# Interface edits in an antibody Fv against a Weissella protein

The target was the FeS cluster biogenesis domain-containing protein from Weissella.

Target sequence: MDLEFSDDVMMRIKKHLNADTVVVLDFDDGVGPFSKVGICSLDTAFKLVLTTKAAATPEFDAEIESNLGQVLIKDYSKEQLDQQMTVIQDDNLNLVLKGAGGILDGHMQMIDLQNK

Starting Fv, numbered sequentially along each chain: VH: EVQLVESGGGLVQPGGSLRLSCAASGFKLFMFDMNWVRQAPGKGLEWVGEIKEDDDEITTHYAESVKGRFTISRDDSKNSLYLQMNSLKTEDTAVYYCARDLGTDLGYLSKDQQKDPWGQGTTVTVSS VL: DIVMTQTPLSLSVTPGQPASISCKSSQSLLKKDGRYNLNWVLQKPGQSPQRLIYEASNRDSGVPDRFSGSGSGTDFTLKISRVEAEDVGVYYCMQSKSLPTFGQGTKLEIK

The predicted pose of the binder on its target:
């Protein structure tokens, strides 16, 4: 299972990276510290979360390889993901998570939780 | 796989110019600080210069021995690093390496990507 | 510039015995985040340099656990608990707190 960030997304993420950064692709299902129940749209939703090693909780028990490095996921969220995925930026600067069968999330949020 | 490959070395007369290239694969150069390091025959390693990016501003720094004569640049579309060497001296004879600087533990990198790669080097000989 | 001084400059070791290399910097290598930008680099005969240790004490991927780095401030040490034939080469310390500088190198040989 592989995830590829486009260059413009990588440049955007770089501004938030430091030595302690951990990258999470969070299935927005209400499980874990970054998910919220009842605020999701009718579609399956994800968040790209930049957090710290200390704040990454045991729910993030699997990882996928990417051109940015390791991305943590909740293992069961693999059922909502494809073997080959990309993150791109649309004309409105929205992050789009794409898989082999099409768009998995057309308005994925990037959230930096490294500072209070 | 993370890899760096230098090219463009050769024989040049004193006062001449030469441009070295460093092609990167397995990572994007714009994500990292990049360095040139050289090694004269029978000598130790000597840092030549760096290129880094802070807040969309690209900056370069050079060792005093090459300042004003050498220029580092980066082409993000080709994922390549360059060293333009002008007014070459016999003292510039060396093997030139490009290197990625991972002086810190980056939590998002996988263990394989935390390896700090060096290229295989390209030889520059400045001689009459 | 920060001057890096290595001792010894040459070391001959019987296989299986320990080795220790000292590196001293002319200024503290402590950064604001509490980390040290002190690296150890090995150049094996006929090969390109390779990083062994970053941030004074962290081994790179694939580096055997017989290699360990320690130290703080201006004084740093690389230790090899049991030297093997494949460990021969020249060891450099390098700082990257300011404009990068290398030590003179320590040549490790097998007796």
């Amino acid at each position: 299972m592989d995830l590829e960030f486009s260059d413009d997304v990588m440049m955007r993420i770089k501004k938030h990276l430091n030595a302690d950064t951990v990258v999470v692709l969070d299935f927005d299902d209400g499980v874990g510290p970054f998910s919220k129940v009842g605020i999701c749209s009718l579609d399956t939703a994800f968040k790209l979360v930049l957090t710290t090693k200390a704040a990454a909780t045991p729910e993030f028990d699997a990882e996928i390889e990417s051109n940015l490095g390791q991305v943590l996921i909740k293992d069961y969220s693999k059922e909502q993901l494809d073997q080959q995925m990309t993150v791109i930026q649309d004309d409105n600067l929205n992050l789009v998570l794409k898989g082999a069968g099409g768009i998995l999330d057309g308005h994925m949020q990037m959230i930096d939780l490294q500072n209070k | 796989e993370v890899q760096l490959v230098e090219s463009g070395g050769g024989l040049v007369q004193p006062g001449g110019s030469l441009r070295l290239s460093c092609a990167a694969s397995g990572f994007k150069l714009f994500m990292f600080d990049m360095n040139w390091v050289r090694q004269a025959p029978g000598k130790g390693l000597e840092w030549v210069g760096e290129i880094k990016e802070d807040d969309d501003e690209i900056t370069t720094h050079y060792a005093e021995s090459v300042k004003g004569r050498f220029t580092i640049s980066r082409d993000d579309s080709k994922n390549s690093l360059y060293l333009q060497m002008n007014s070459l001296k016999t003292e510039d004879t060396a093997v030139y390496y490009c290197a990625r600087d991972l002086g810190t533990d980056l939590g998002y990198l996988s263990k394989d990507q935390q390896k700090d790669p060096w290229g295989q080097g390209t030889t520059v000989t400045v001689s009459s | 510039d920060i001057v890096m001084t290595q001792t010894p400059l040459s070391l001959s070791v019987t296989p299986g015995q320990p080795a220790s290399i000292s590196c001293k910097s002319s200024q503290s290598l402590l950064k604001k985040d509490g980390r040290y930008n002190l690296n150890w680099v090995l150049q094996k005969p006929g090969q390109s340099p390779q990083r062994l240790i970053y941030e004074a004490s962290n081994r790179d991927s694939g580096v055997p656990d017989r290699f360990s780095g320690s130290g703080s401030g201006t004084d740093f040490t690389l230790k090899i608990s049991r030297v093997e034939a494949e460990d021969v080469g020249v060891y450099y310390c390098m700082q990257s707190k300011s404009l990068p500088t290398f030590g003179q190198g320590t040549k490790l040989e097998i007796k």

All structures and effects on binding described here came from computational prediction, and none was measured in the laboratory.

## The CDR-H3 loop and CDR-L1

When heavy G107R was introduced, the predicted complex was weaker than that of the starting design. Heavy Gly107, in CDR-H3, had formed a backbone-to-backbone hydrogen bond with target Ala19. The mutant could not be placed reliably on the target, so its contacts offered no explanation, and the starting design remained the parent sequence.

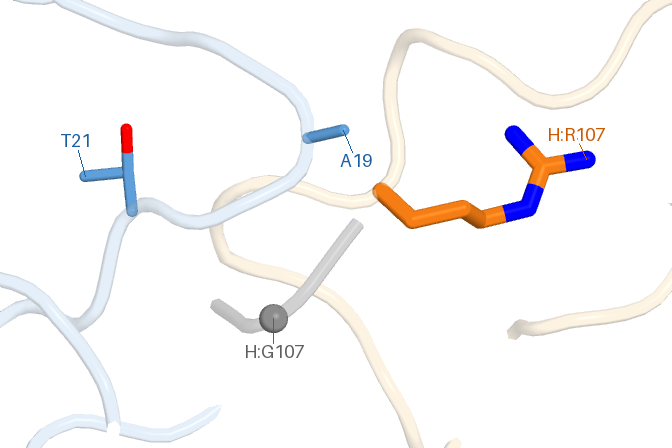
Heavy G107R laid onto the earlier pose beside target Ala19 and Thr21, with the old side chain in gray, the new one in orange and target residues in blue. Each close-up shows one of several predicted models, with close polar atoms joined by dashes; the text goes by what most predictions agree on, which may be fewer bonds.

Our model estimated that heavy D105A, in the same loop, boosted binding. Both aspartate and alanine only grazed target Ala19, and elsewhere heavy Lys28 lost its packing against target Asp7, so the contacts did not account for the gain. Removing a negative charge from a loop near target Asp20 may have helped. This mutant became the parent sequence.

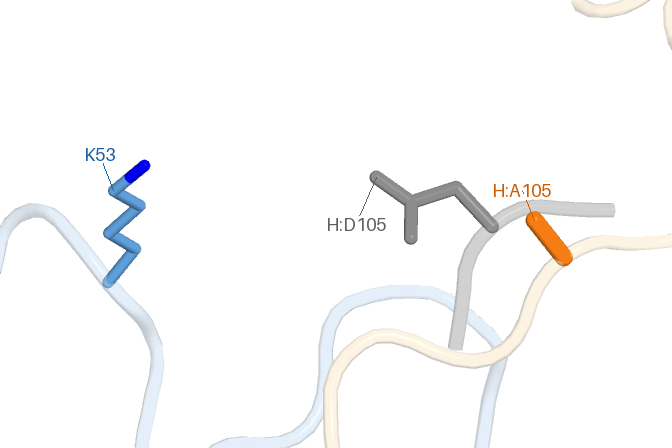
Heavy D105A, shown with target Lys53.

With light R35V, the binder likely ranked alongside the parent sequence. Light Arg35, in CDR-L1, had formed a salt bridge with target Asp20, whereas valine made no lasting contact. Meanwhile, heavy Asp56 gained packing against target Lys15. The bridge appeared dispensable, as ion pairs often are when water competes for both partners, but the edit was not kept.

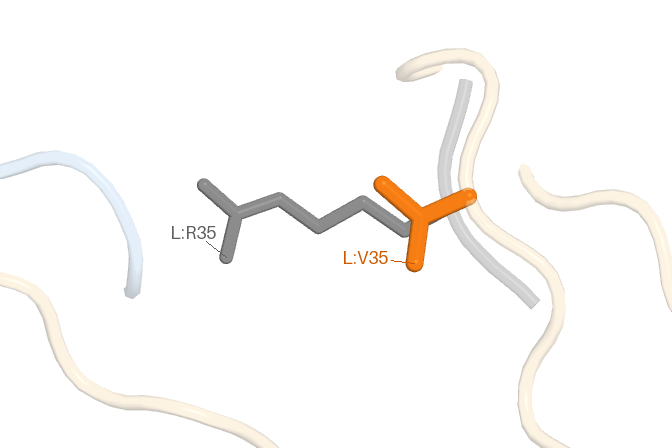
Light R35V, with the old binder laid onto the new pose and no target residue near enough to draw.

## CDR-H1 and the target helix

On assessment, heavy K28Y fell far short of the parent sequence in predicted binding. Heavy Lys28 had paired its charged tip with target Asp7 and rested against target Met10, both in a helix. The mutant had no dependable binding geometry. Tyrosine could not supply the positive charge, and its rigid ring may have fitted poorly where a flexible chain had lain.

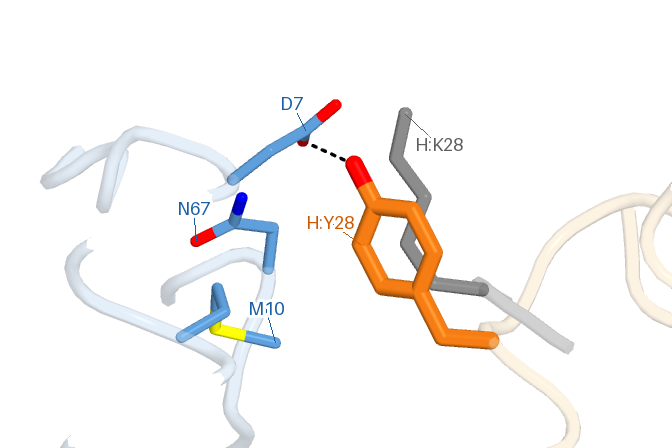
Heavy K28Y, shown with target Asp7, Met10 and Asn67.

Against the parent sequence, the heavy F30M mutant lost heavily on predicted affinity. Heavy Phe30 had lain against target Asp7, Met10 and Met11, with a hydrogen bond from its backbone to target Lys14. With methionine, the model found no convincing arrangement. Because methionine is also hydrophobic, the loss suggested that this surface favored the broad, rigid face of the ring.

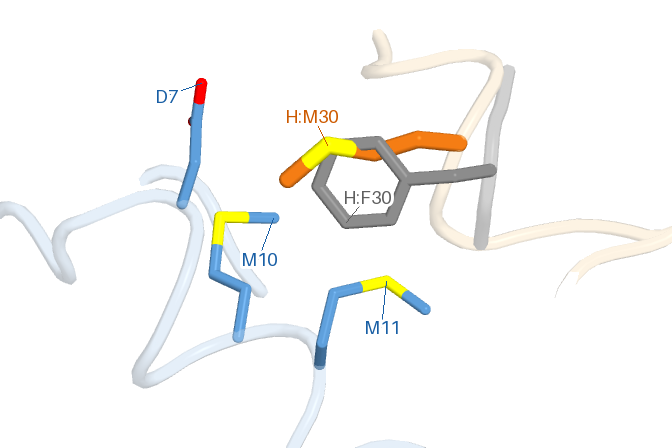
Heavy F30M, shown with target Asp7, Met10 and Met11.

Against the target, the heavy M31W mutant was predicted to perform far worse than the parent sequence. Heavy Met31 had nestled against target Met10 and Lys14, whose long side chains both offer nonpolar surface. The mutant's placement was uncertain, possibly because the bulky indole could not adapt to the space that methionine had occupied.

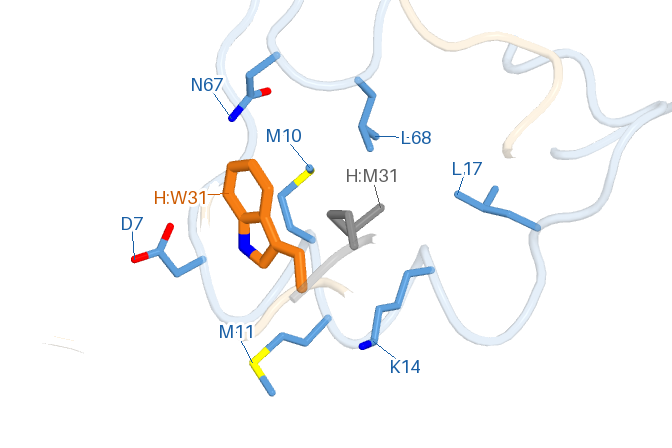
Heavy M31W, shown with target Asp7, Met10, Met11, Lys14, Leu17, Asn67 and Leu68.

When heavy M31E was introduced, the modelled complex was much weaker. Glutamate might in principle have paired with target Lys14, yet no reliable interface replaced the methionine's contacts with that residue and target Met10. The cost of stripping water from a carboxylate in a largely nonpolar site was a plausible cause.

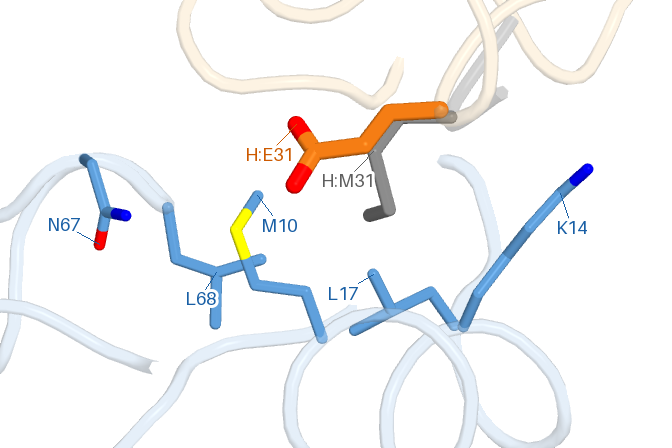
Heavy M31E laid onto the earlier pose, with target Met10, Lys14, Leu17, Asn67 and Leu68.

Our model estimated that heavy M31A greatly diminished binding, and it again left the complex poorly defined. Alanine added neither bulk nor charge, so this mutant pointed to the value of the methionine itself. A methyl group was probably too short to fill the space against target Met10 and Lys14. None of these CDR-H1 edits was carried forward.

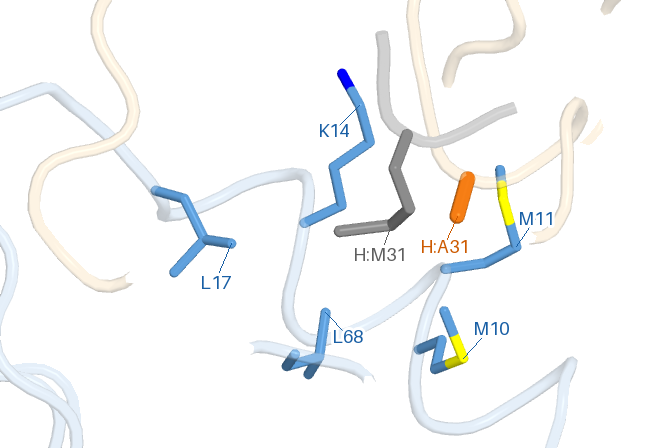
Heavy M31A, shown with target Met10, Met11, Lys14, Leu17 and Leu68.

## Polar positions in CDR-H3, CDR-L1 and CDR-H2

With heavy S110V, the design likely ranked below the parent sequence in predicted binding. Heavy Ser110, in CDR-H3, had sat against Gln70 on a target strand, and the mutant could not be positioned with confidence. A branched, nonpolar side chain may have suited this polar neighbor less well, or altered the shape of the loop. Serine was retained.

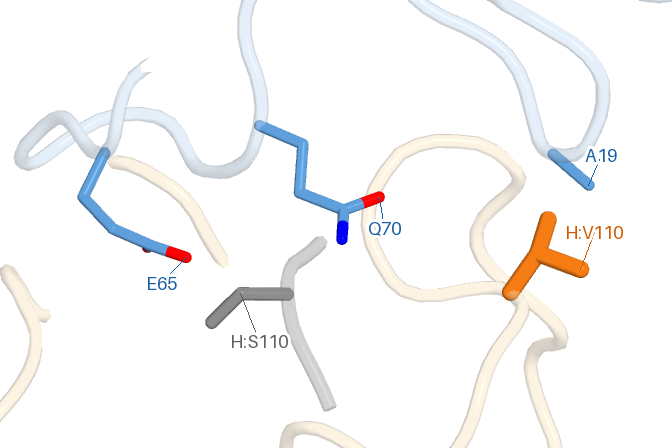
Heavy S110V laid onto the earlier pose, with target Ala19, Glu65 and Gln70.

Assessed computationally, light R35N performed like the parent sequence. Asparagine gave up the salt bridge to target Asp20 and found no stable partner. Elsewhere, heavy Lys28 gained packing against target Asp7 and heavy Gln113 against target Gly69, while light Asp33 came close to the like charge of target Asp20. Together with the valine mutant, this implied that light Arg35 contributed little on balance. The parent sequence was unchanged.

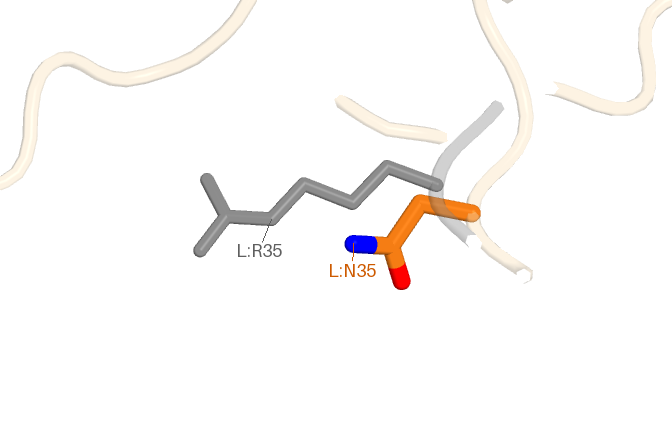
Light R35N, with the old binder laid onto the new pose and no target residue within drawing range.

Against the parent sequence, the heavy E53V mutant roughly tied on predicted affinity. Heavy Glu53, in CDR-H2, had hydrogen-bonded through its backbone to target Lys14, which valine only brushed. That lysine also exchanged its bond to the backbone of heavy Phe30 for one to heavy Met31, and heavy Lys28 gained packing against target Asp7. These rearrangements may have offset the losses, and the edit was not adopted.

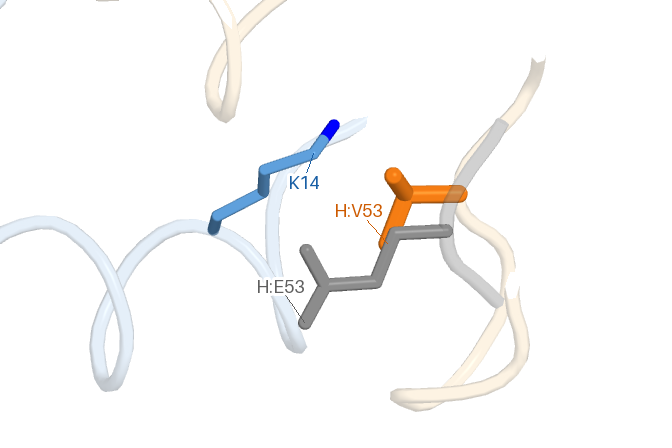
Heavy E53V, shown with target Lys14.

## Positions in CDR-H3 and the light chain

Against the target, heavy G107R, now made alongside heavy D105A, was predicted to perform far better than the parent sequence. Arginine preserved the backbone hydrogen bond that glycine had made with target Ala19. It also lay against target Asp20 and Val22 and formed a hydrogen bond to the backbone of target Thr52. Its long aliphatic stem and hydrogen-donating tip seemed well matched to this mixed surface, which glycine could not reach.

The same edit had been unfavorable in the starting design, and the two backgrounds differed only at heavy position 105. Its benefit therefore appeared to depend on heavy D105A. The aspartate may have diverted the arginine or favored another loop shape, although the contacts established neither mechanism. The double mutant became the parent sequence.

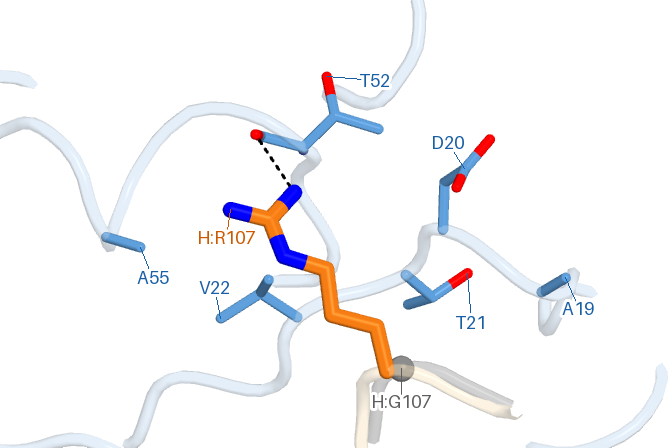
Heavy G107R, shown with target Ala19, Asp20, Thr21, Val22, Thr52 and Ala55.

When light K31R was introduced, the predicted strength of the complex was essentially no different. Neither lysine nor arginine at this CDR-L1 position engaged the target consistently, and the edit preserved the charge, which probably explained the neutral result. Lysine was kept.

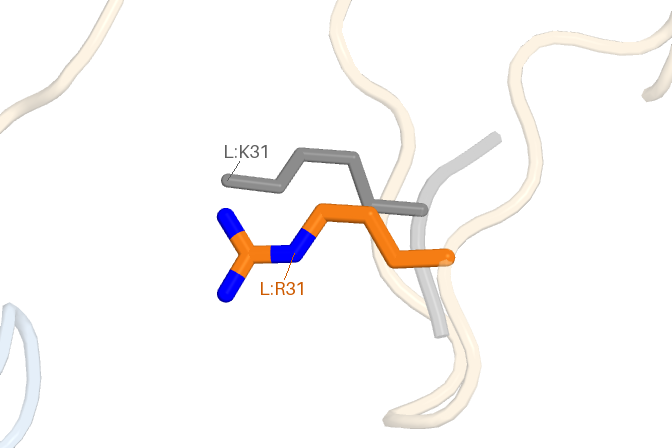
Light K31R, with no target residue close enough to be shown.

## The nonpolar side chains of CDR-H1

Our model estimated that heavy F30K sharply diminished binding. The phenylalanine's contacts with target Asp7, Met10, Met11 and Lys14 gave way to an ill-defined complex. Any attraction between lysine and target Asp7 apparently could not make up for the missing ring. As with methionine, a flexible chain seemed a poor substitute here.

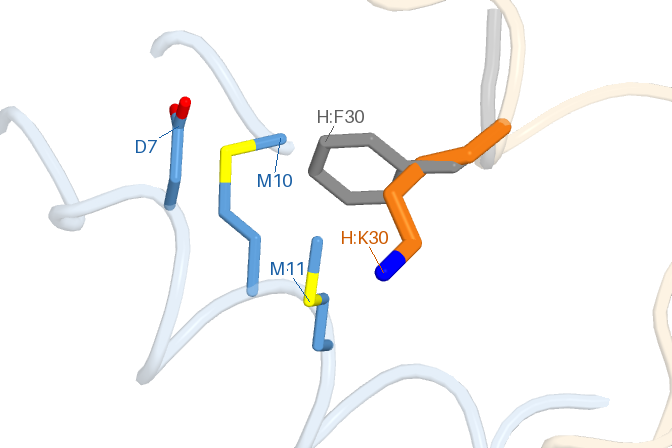
Heavy F30K laid onto the earlier pose, with target Asp7, Met10 and Met11.

With heavy M31Q, the design likely ranked far below the parent sequence in predicted binding. Methionine had packed against target Met10 and Lys14, whereas glutamine yielded no trustworthy placement. Since glutamine is uncharged and similar in length, its polar amide was the probable liability. Taken with the tryptophan, glutamate and alanine mutants, this suggested that the site selected for both size and nonpolar character.

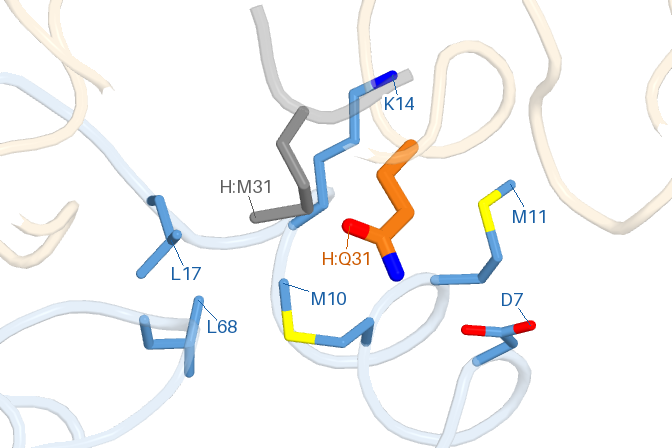
Heavy M31Q, shown with target Asp7, Met10, Met11, Lys14, Leu17 and Leu68.

## The interface as a whole

The best design carried heavy D105A and heavy G107R. It was predicted to bind far better than the starting design, although its interface was modelled with only moderate confidence.

Final sequence: VH: EVQLVESGGGLVQPGGSLRLSCAASGFKLFMFDMNWVRQAPGKGLEWVGEIKEDDDEITTHYAESVKGRFTISRDDSKNSLYLQMNSLKTEDTAVYYCARDLGTALRYLSKDQQKDPWGQGTTVTVSS VL: DIVMTQTPLSLSVTPGQPASISCKSSQSLLKKDGRYNLNWVLQKPGQSPQRLIYEASNRDSGVPDRFSGSGSGTDFTLKISRVEAEDVGVYYCMQSKSLPTFGQGTKLEIK

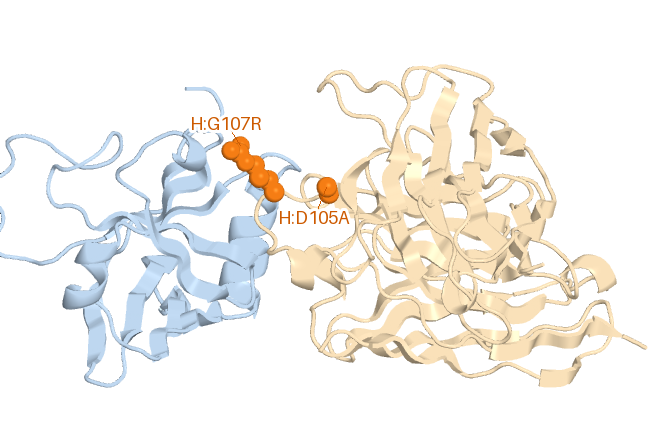
The final complex, with the target in pale blue, the binder in pale orange and the side chains from heavy D105A and G107R as orange spheres.

The predictions favored a binder that held two regions of the target, mainly through the heavy chain. At the helix, they preferred a positive, flexible heavy Lys28 beside target Asp7, an aromatic heavy Phe30 over target Met10 and Met11, and a slender, nonpolar heavy Met31 against target Met10 and Lys14. Heavy Glu53 and Asp56 added salt bridges to target Lys14 and Lys15, respectively, though the former had been replaceable in an earlier parent sequence and the latter was never edited.

Along the target's loops and strands, they favored the long, hydrogen-donating heavy Arg107, provided alanine replaced heavy Asp105, and a small, polar heavy Ser110. Heavy Tyr108 made backbone hydrogen bonds with target Thr21 and Gln70, but its side-chain requirements went untested. The edits at light positions 31 and 35 mattered little. The changes that the predictions most disfavored were trading heavy Lys28 for tyrosine, replacing the ring of heavy Phe30 with a flexible chain, and making heavy Met31 bulkier, shorter, polar or charged.